# Side-chain swaps in a nanobody against a SUKH-3 protein

An arginine on a loop of the target, a SUKH-3 domain-containing protein from Actinomycetes, meets CDR3 of the starting nanobody, while an acidic patch nearby faces CDR2. All structures and binding effects described here are computed, and none is measured.

Target sequence: MRGPWRMRFAEAGLIMHEAAERFLAEFGGLYVNVHGPGISVARTPFEFDPELLIGEEDRFTAWSEEIGRHIFPLGELDEGRHDLGIDEFSEIYLVDRWAATFGRMPQAMENLVLGVKPRRLTG

Starting nanobody: QVQLVESGGGLVQAGGSLRLSCAASGYTSSIYYMGWYRQAPGKERELVAGIKISSGRTYYADSVKGRFTISRDNAKNTVYLQMNSLKPEDTAVYYCAAAAAYSETDDYWGQGTQVTVSS

Computed backbone of the complex, before any changes:
């Protein structure tokens, strides 16, 4: 894995922790093309590829500091409208102008696939 | 606060072209994503095209790929939707939307502009 994103993120202070490494070893490069009604929100496509998030580092560092976790970039939800991240406890987040949690793995993956609304975090 | 103003809608015959514009004003430096959505009568609002401001990466609904192109003018905080090979099924109100970093509000939305494609 010689992509520029790992070093680019490290230069911005986003160090790939063990939970992110394990997640990306299993799911990196996956694109899930789902649509239609979900449990509490519509199901939308998502993709795990940190390269998609080069240039978005400031939002990840800001939210990591705000919530006291190390949130590493994972990929995108809803065709780039929302960014996804993972912390050191394998908790998966929506990281936008606000943050929300899908919970910890493996529950977080089920919530993404089935269309469960993530819980908004107060900043 | 961000304001979005759409323009460029109208009536066009099938096979024709239109170019929509969306000008952003206000606290625009925090905008990280802009996009076009549309809503036909009796239908839900759907994504048409989007652009991530930082990378310039573009996104398209399958129904418009190859026909529509989103672009932006960095100097003017304006995004465009070039719509070619228009079909009656493209008839809708087209809305511009923007997402901004560090805001507690939902996305910002324009008032919408009507596009009508006659057969």
């Amino acid at each position: 894995m010689r992509g520029p994103w790992r070093m680019r993120f490290a230069e911005a202070g986003l160090i790939m922790h063990e939970a992110a490494e394990r997640f990306l070893a299993e799911f990196g490069g996956l694109y899930v093309n789902v649509h239609g009604p979900g449990i509490s929100v519509a199901r939308t496509p998502f993709e795990f590829d940190p390269e998609l998030l080069i240039g978005e580092e400031d939002r990840f560092t800001a939210w990591s500091e705000e919530i006291g976790r190390h949130i590493f970039p994972l990929g995108e939800l809803d065709e780039g409208r929302h960014d996804l991240g993972i912390d050191e406890f394998s908790e998966i987040y929506l990281v936008d102008r606000w943050a929300a949690t899908f919970g910890r793995m493996p529950q977080a993956m089920e919530n993404l696939v089935l269309g469960v609304k993530p819980r908004r975090l107060t900043g | 606060q961000v304001q979005l103003v759409e323009s460029g809608g109208g009536l066009v015959q099938a096979g024709g072209s239109l170019r929509l514009s969306c000008a952003a004003s206000g606290y625009t430096s925090s905008i990280y994503y802009m996009g076009w959505y549309r809503q036909a009568p009796g239908k839900e609002r759907e994504l048409v095209a989007g652009i991530k401001i930082s990378s310039g990466r573009t996104y398209y609904a399958d129904s418009v790929k190859g026909r529509f192109t989103i672009s932006r003018d960095n100097a003017k905080n304006t995004v465009y939707l070039q719509m070619n090979s228009l079909k009656p099924e493209d008839t809708a109100v087209y809305y511009c939307a923007a997402a901004a970093a560090y805001s507690e509000t939902d996305d910002y939305w324009g008032q919408g502009t009507q596009v009508t494609v006659s057969s």

Numbering is sequential along each chain, not by an antibody scheme. Every swap is made in the binder, and each mutant is built on and compared with the running best, initially the starting design.

## 1. Position 59

The first mutant changes tyrosine 59 to asparagine. This CDR2 tyrosine hydrogen-bonds to target Glu76 and lies against Glu76, Glu79 and Gly80. The mutant ranks worse and yields no reliable pose. Asparagine is polar too, but probably lacks the reach and flat surface to replace the ring.

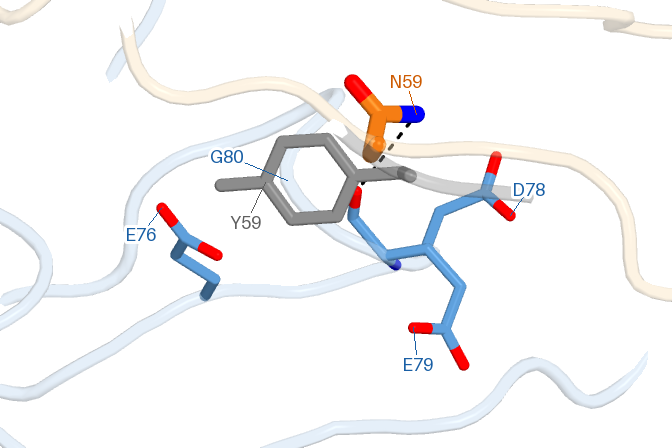
Tyrosine 59 to asparagine near target Glu76, Glu79 and Gly80, with the old side chain gray, the new one orange and target residues blue. Throughout, dashed lines are the polar contacts of just the one model drawn; only those that persist from model to model count as bonds in the text.

## 2. Positions 33, 102 and 103

Three swaps come together: tyrosine 33 to histidine, tyrosine 102 to serine and serine 103 to methionine. Binder Tyr33 rests on target Gly80 and Arg81. Binder Tyr102 touches target Ala62 and hydrogen-bonds to the Asp58 backbone, while binder Ser103 meets target Arg97. The combination is expected to hurt. Its placement is uncertain, and although lost aromatic surface is a plausible cause, no single swap can be blamed.

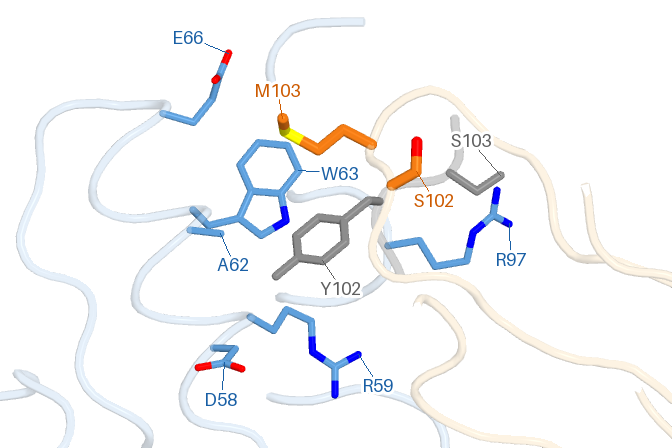
Tyrosine 102 to serine and serine 103 to methionine near target Asp58, Ala62 and Arg97.

## 3. Positions 33, 102 and 106

This mutant takes tyrosine 33 to phenylalanine, tyrosine 102 to serine and aspartate 106 to threonine. The tyrosines have the contacts just described, and the aspartate only grazes target Arg97. The modelled interface deteriorates, with no dependable pose. Serine at 102 is shared with the previous mutant, which suggests, without proving, that the ring there matters.

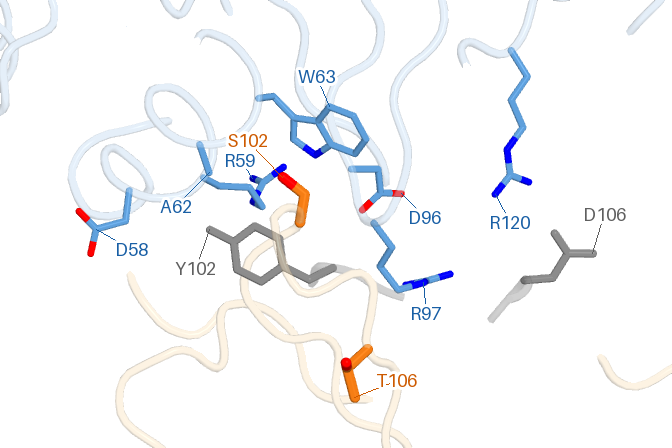
Tyrosine 102 to serine and aspartate 106 to threonine near target Asp58, Ala62 and Arg97.

## 4. Positions 33 and 106

Changing tyrosine 33 to tryptophan and aspartate 106 to glutamine alters the ring on target Gly80 and Arg81 and the acid near Arg97. These swaps are expected to reduce affinity. The pose is again unresolved, so crowding by the larger ring cannot be separated from loss of the charge.

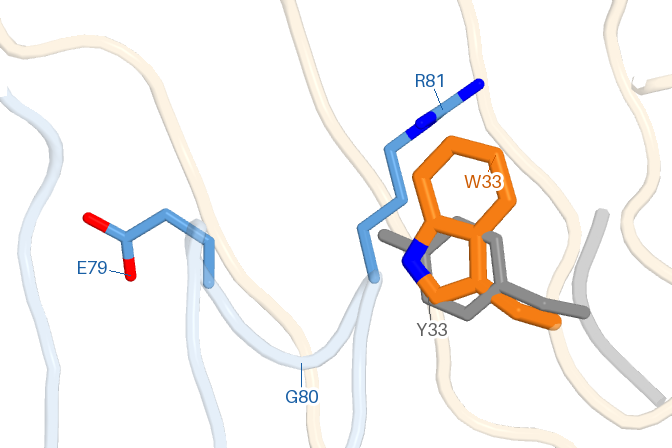
Tyrosine 33 to tryptophan beside target Glu79, Gly80 and Arg81.

## 5. Positions 54, 58 and 101

The swaps are serine 54 to glycine, threonine 58 to serine and alanine 101 to leucine. The original serine hydrogen-bonds to target Glu56, the threonine has no lasting contact, and the alanine touches target Arg59. The modelled interface improves, and this mutant becomes the running best.

The pose shifts. Binder Leu101 spans target Arg59 and Ala62, Gly54 brushes target Gly55 and Glu56, and Ser58 stays off the target. Binder Ser55 now packs and hydrogen-bonds with Glu56. Binder Tyr33 leaves target Gly80 and Arg81, and binder Asp107 loses its salt bridge to Arg81. Better nonpolar coverage of the helix and a resettled CDR2 could both contribute.

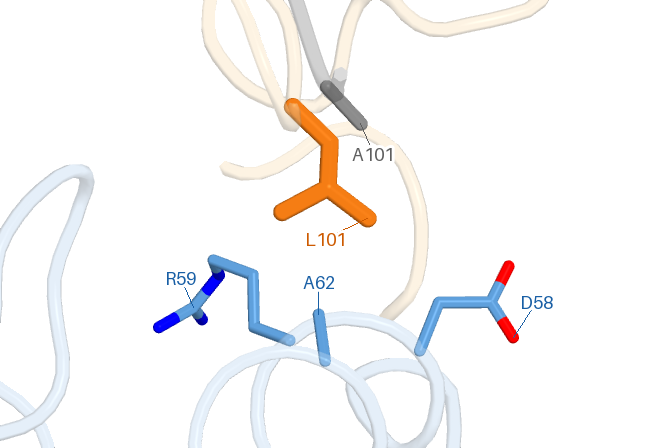
Alanine 101 to leucine near target Asp58, Arg59 and Ala62, with the old binder laid onto the new pose.

## 6. Positions 55 and 58

Next come serine 55 to tryptophan and serine 58 to aspartate. The former serine holds target Glu56 through backbone and side-chain hydrogen bonds, whereas the latter has no steady partner. The pair is expected to hurt greatly, and no credible pose emerges. Tryptophan removes a small hydroxyl suited to the carboxylate, though the added charge may share the blame.

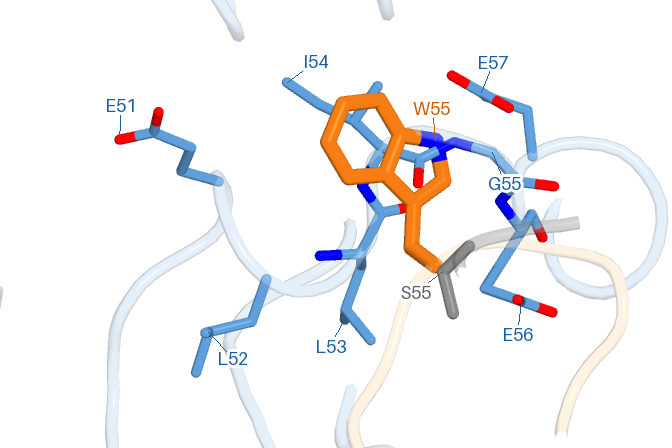
Serine 55 to tryptophan near target Gly55 and Glu56, overlaid on the earlier pose.

## 7. Position 57

A single swap, arginine 57 to phenylalanine, replaces a residue that lies against target Leu52 and forms a salt bridge with Glu76. The mutant ranks far worse and cannot be placed with confidence. A ring might suit the leucine, but it offers the glutamate no countercharge, which probably explains the loss.

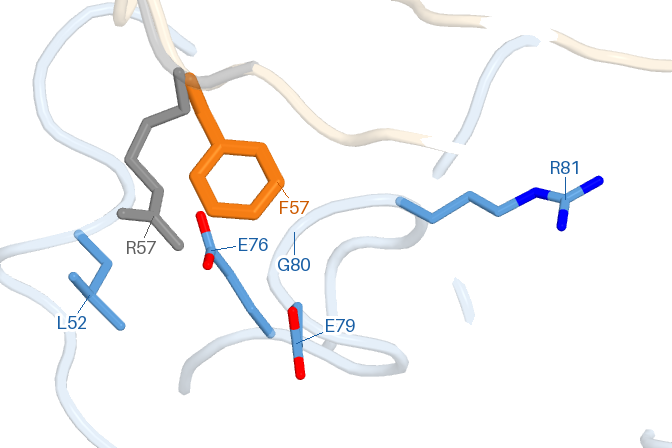
Arginine 57 to phenylalanine near target Leu52 and Glu76, overlaid on the earlier pose.

## 8. Position 58

Here serine 58 to aspartate is made alone, at a position without stable target contacts. It is expected to reduce affinity. The aspartate also stays off the target, yet binder Lys52 loses its salt bridge to target Glu76. Negative charge may disturb this basic loop indirectly. The penalty is smaller than in mutant 6, implicating Trp55 there as well.

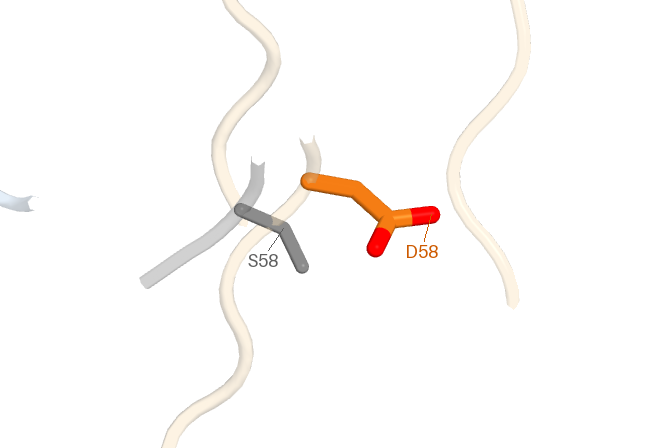
Serine 58 to aspartate, with no target residue close enough to be drawn.

## 9. Positions 54, 101 and 107

This mutant combines glycine 54 to alanine, leucine 101 to glycine and aspartate 107 to arginine. The glycine skims target Gly55 and Glu56, the leucine covers Arg59 and Ala62, and the aspartate pairs with Arg97. The modelled interface deteriorates sharply, leaving no trustworthy pose. Stripping away the leucine side chain and setting arginine against arginine are both likely costs.

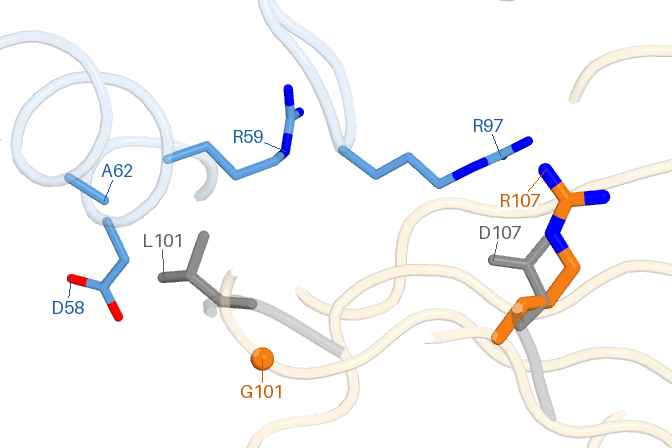
Leucine 101 to glycine and aspartate 107 to arginine near target Arg59, Ala62 and Arg97, overlaid on the earlier pose.

## 10. Positions 52 and 102

Lysine 52 to serine accompanies tyrosine 102 to phenylalanine. The lysine forms salt bridges with target Glu76 and Asp83, hydrogen-bonds to the Gly80 backbone and lies against Glu56 and Gly80. The tyrosine now makes only glancing contact with target Ala62. A large reduction in affinity is expected. The pose is undetermined, but the well-connected lysine seems the costlier loss.

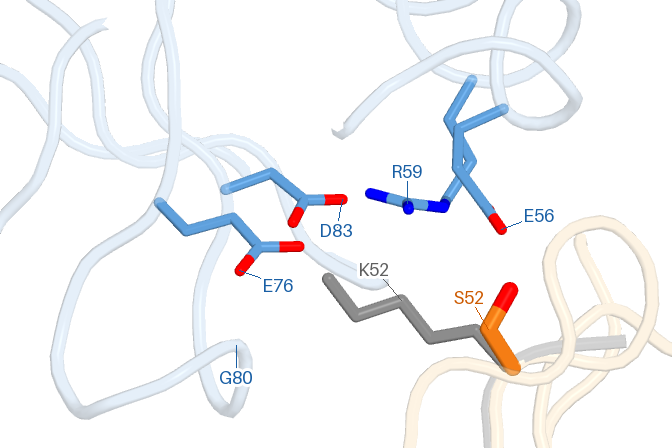
Lysine 52 to serine near target Glu56, Glu76, Gly80 and Asp83, overlaid on the earlier pose.

## 11. Position 54

Glycine 54 to asparagine adds a side chain where the binder lightly touches target Gly55 and Glu56. The mutant ranks about the same, and the running best stands. Asparagine keeps that light contact, while binder Ser55 loses some hold on Glu56 and binder Arg57 loses its salt bridge to target Glu76. These losses do not explain the unchanged rank.

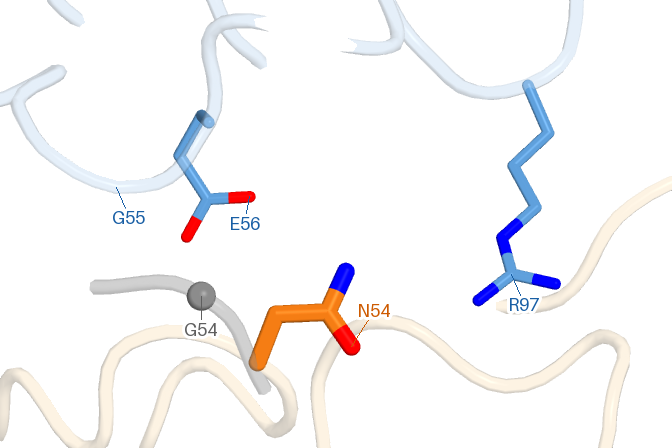
Glycine 54 to asparagine beside target Gly55 and Glu56.

## 12. Position 52

Lysine 52 to histidine, alone, alters the residue linking target Glu76, Asp83 and Gly80. This swap is expected to hurt severely, and gives no reliable pose. Histidine is shorter and mostly neutral, so, like serine, it presumably cannot deliver a positive charge between the acids.

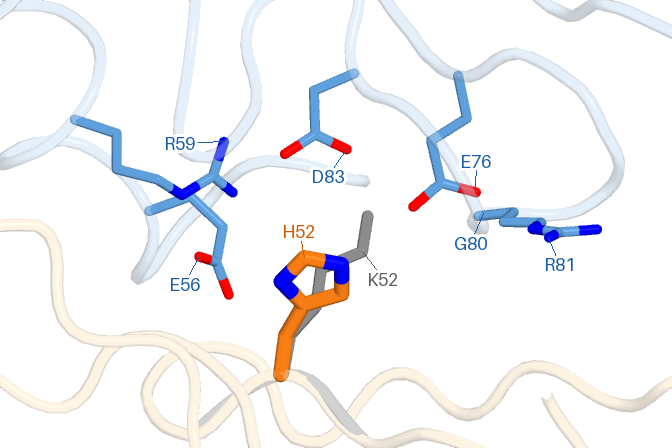
Lysine 52 to histidine near target Glu76, Gly80 and Asp83, overlaid on the earlier pose.

## 13. Positions 32 and 102

The swaps are tyrosine 32 to isoleucine and tyrosine 102 to phenylalanine. Binder Tyr32, in CDR1, lies against target Arg59, Asp96 and Arg97 and hydrogen-bonds to the Arg97 backbone. Binder Tyr102 just reaches target Ala62. Together they are expected to enhance affinity greatly, and both enter the running best.

Binder Ile32 touches only Arg97, whereas Phe102 settles against target Ala62, Trp63 and Glu66 and makes a backbone hydrogen bond with Arg97. Losing the hydroxyl may let the ring sit closer to the helix, although neither swap is tested alone.

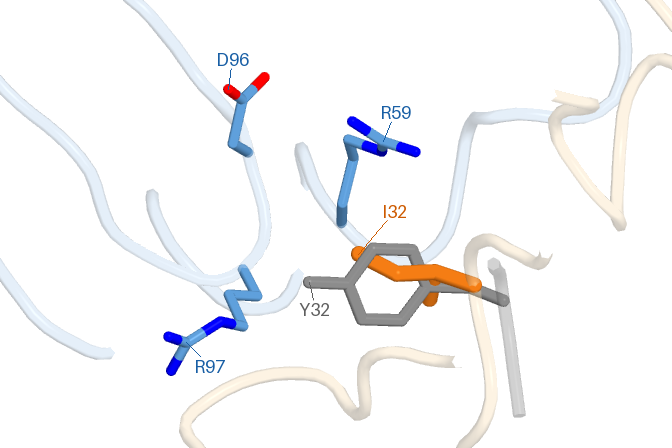
Tyrosine 32 to isoleucine near target Arg59, Asp96 and Arg97.

## 14. Position 101

Leucine 101 to valine shortens a side chain that now touches target Arg59 and Arg97. The mutant ranks worse. Valine keeps Arg59 but loses Arg97, suggesting that leucine's extra reach is useful.

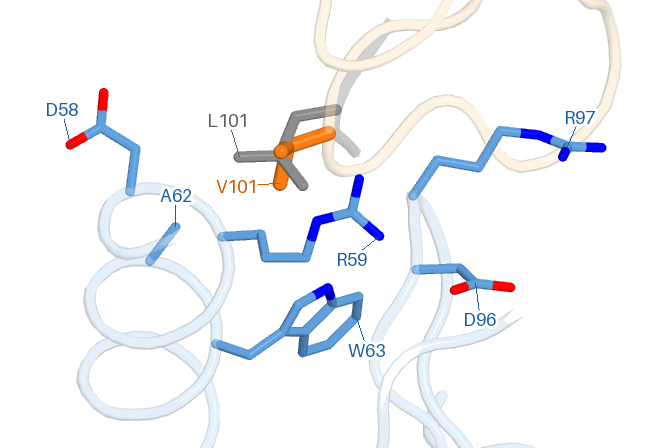
Leucine 101 to valine near target Arg59, Ala62 and Arg97.

## 15. Position 32

Isoleucine 32 to tryptophan enlarges a residue whose only partner is target Arg97. The swap is expected to help and joins the running best. Tryptophan covers target Arg59, Asp96 and Arg97, probably because a broad aromatic face suits the flat, charged ends of arginines. Binder Tyr33 and Ala99 also reach Arg97, and the binder Tyr60 backbone hydrogen-bonds to target Arg81. Some packing by binder Lys52, Arg57 and Leu101 is lost.

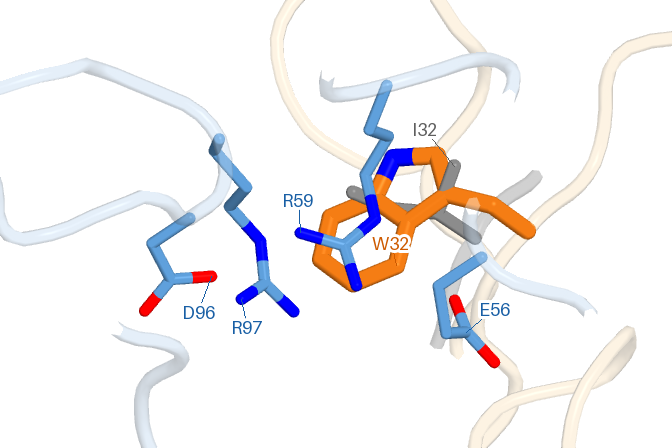
Isoleucine 32 to tryptophan near target Arg59, Asp96 and Arg97.

## What the target favors

Mutant 15 is the overall best, ranking far better than the start, with a confidently modelled interface. It carries Trp32, Gly54, Ser58, Leu101 and Phe102.

Final nanobody: QVQLVESGGGLVQAGGSLRLSCAASGYTSSIWYMGWYRQAPGKERELVAGIKIGSGRSYYADSVKGRFTISRDNAKNTVYLQMNSLKPEDTAVYYCAAAALFSETDDYWGQGTQVTVSS

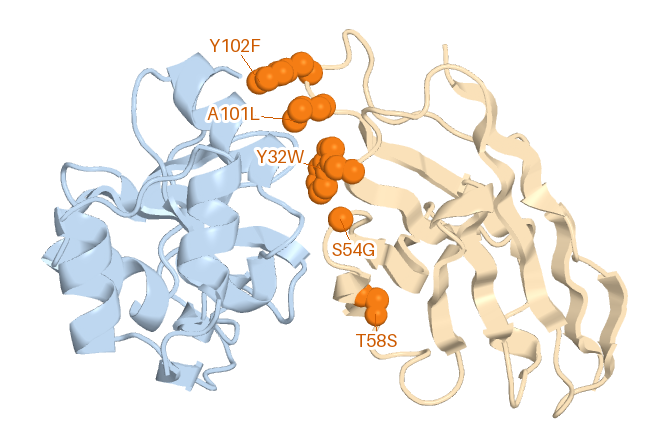
The final complex, with the target pale blue, the binder pale orange and side chains that differ from the start as orange spheres.

On the acidic side, the predictions favor long, positive side chains: binder Lys52 for target Glu76 and Asp83, and binder Arg57 for Glu76 and Leu52. Alongside them, binder Ser55 supplies hydrogen bonds to target Glu56, and binder Tyr59 lays a ring on target Gly80 and Arg81.

Around target Arg59 and Arg97, they favor tryptophan at binder position 32, with binder Asp107 retained as a countercharge to Arg97. The helix bearing target Ala62 appears to suit nonpolar bulk, with leucine at binder position 101 and phenylalanine at 102.

The predictions argue against removing the positive charges in CDR2, adding an acid at binder position 58, or shrinking residues 59 and 101. Tryptophan at 55, serine at 102 and arginine at 107 also look unfavorable, though each appears only in combination with other swaps.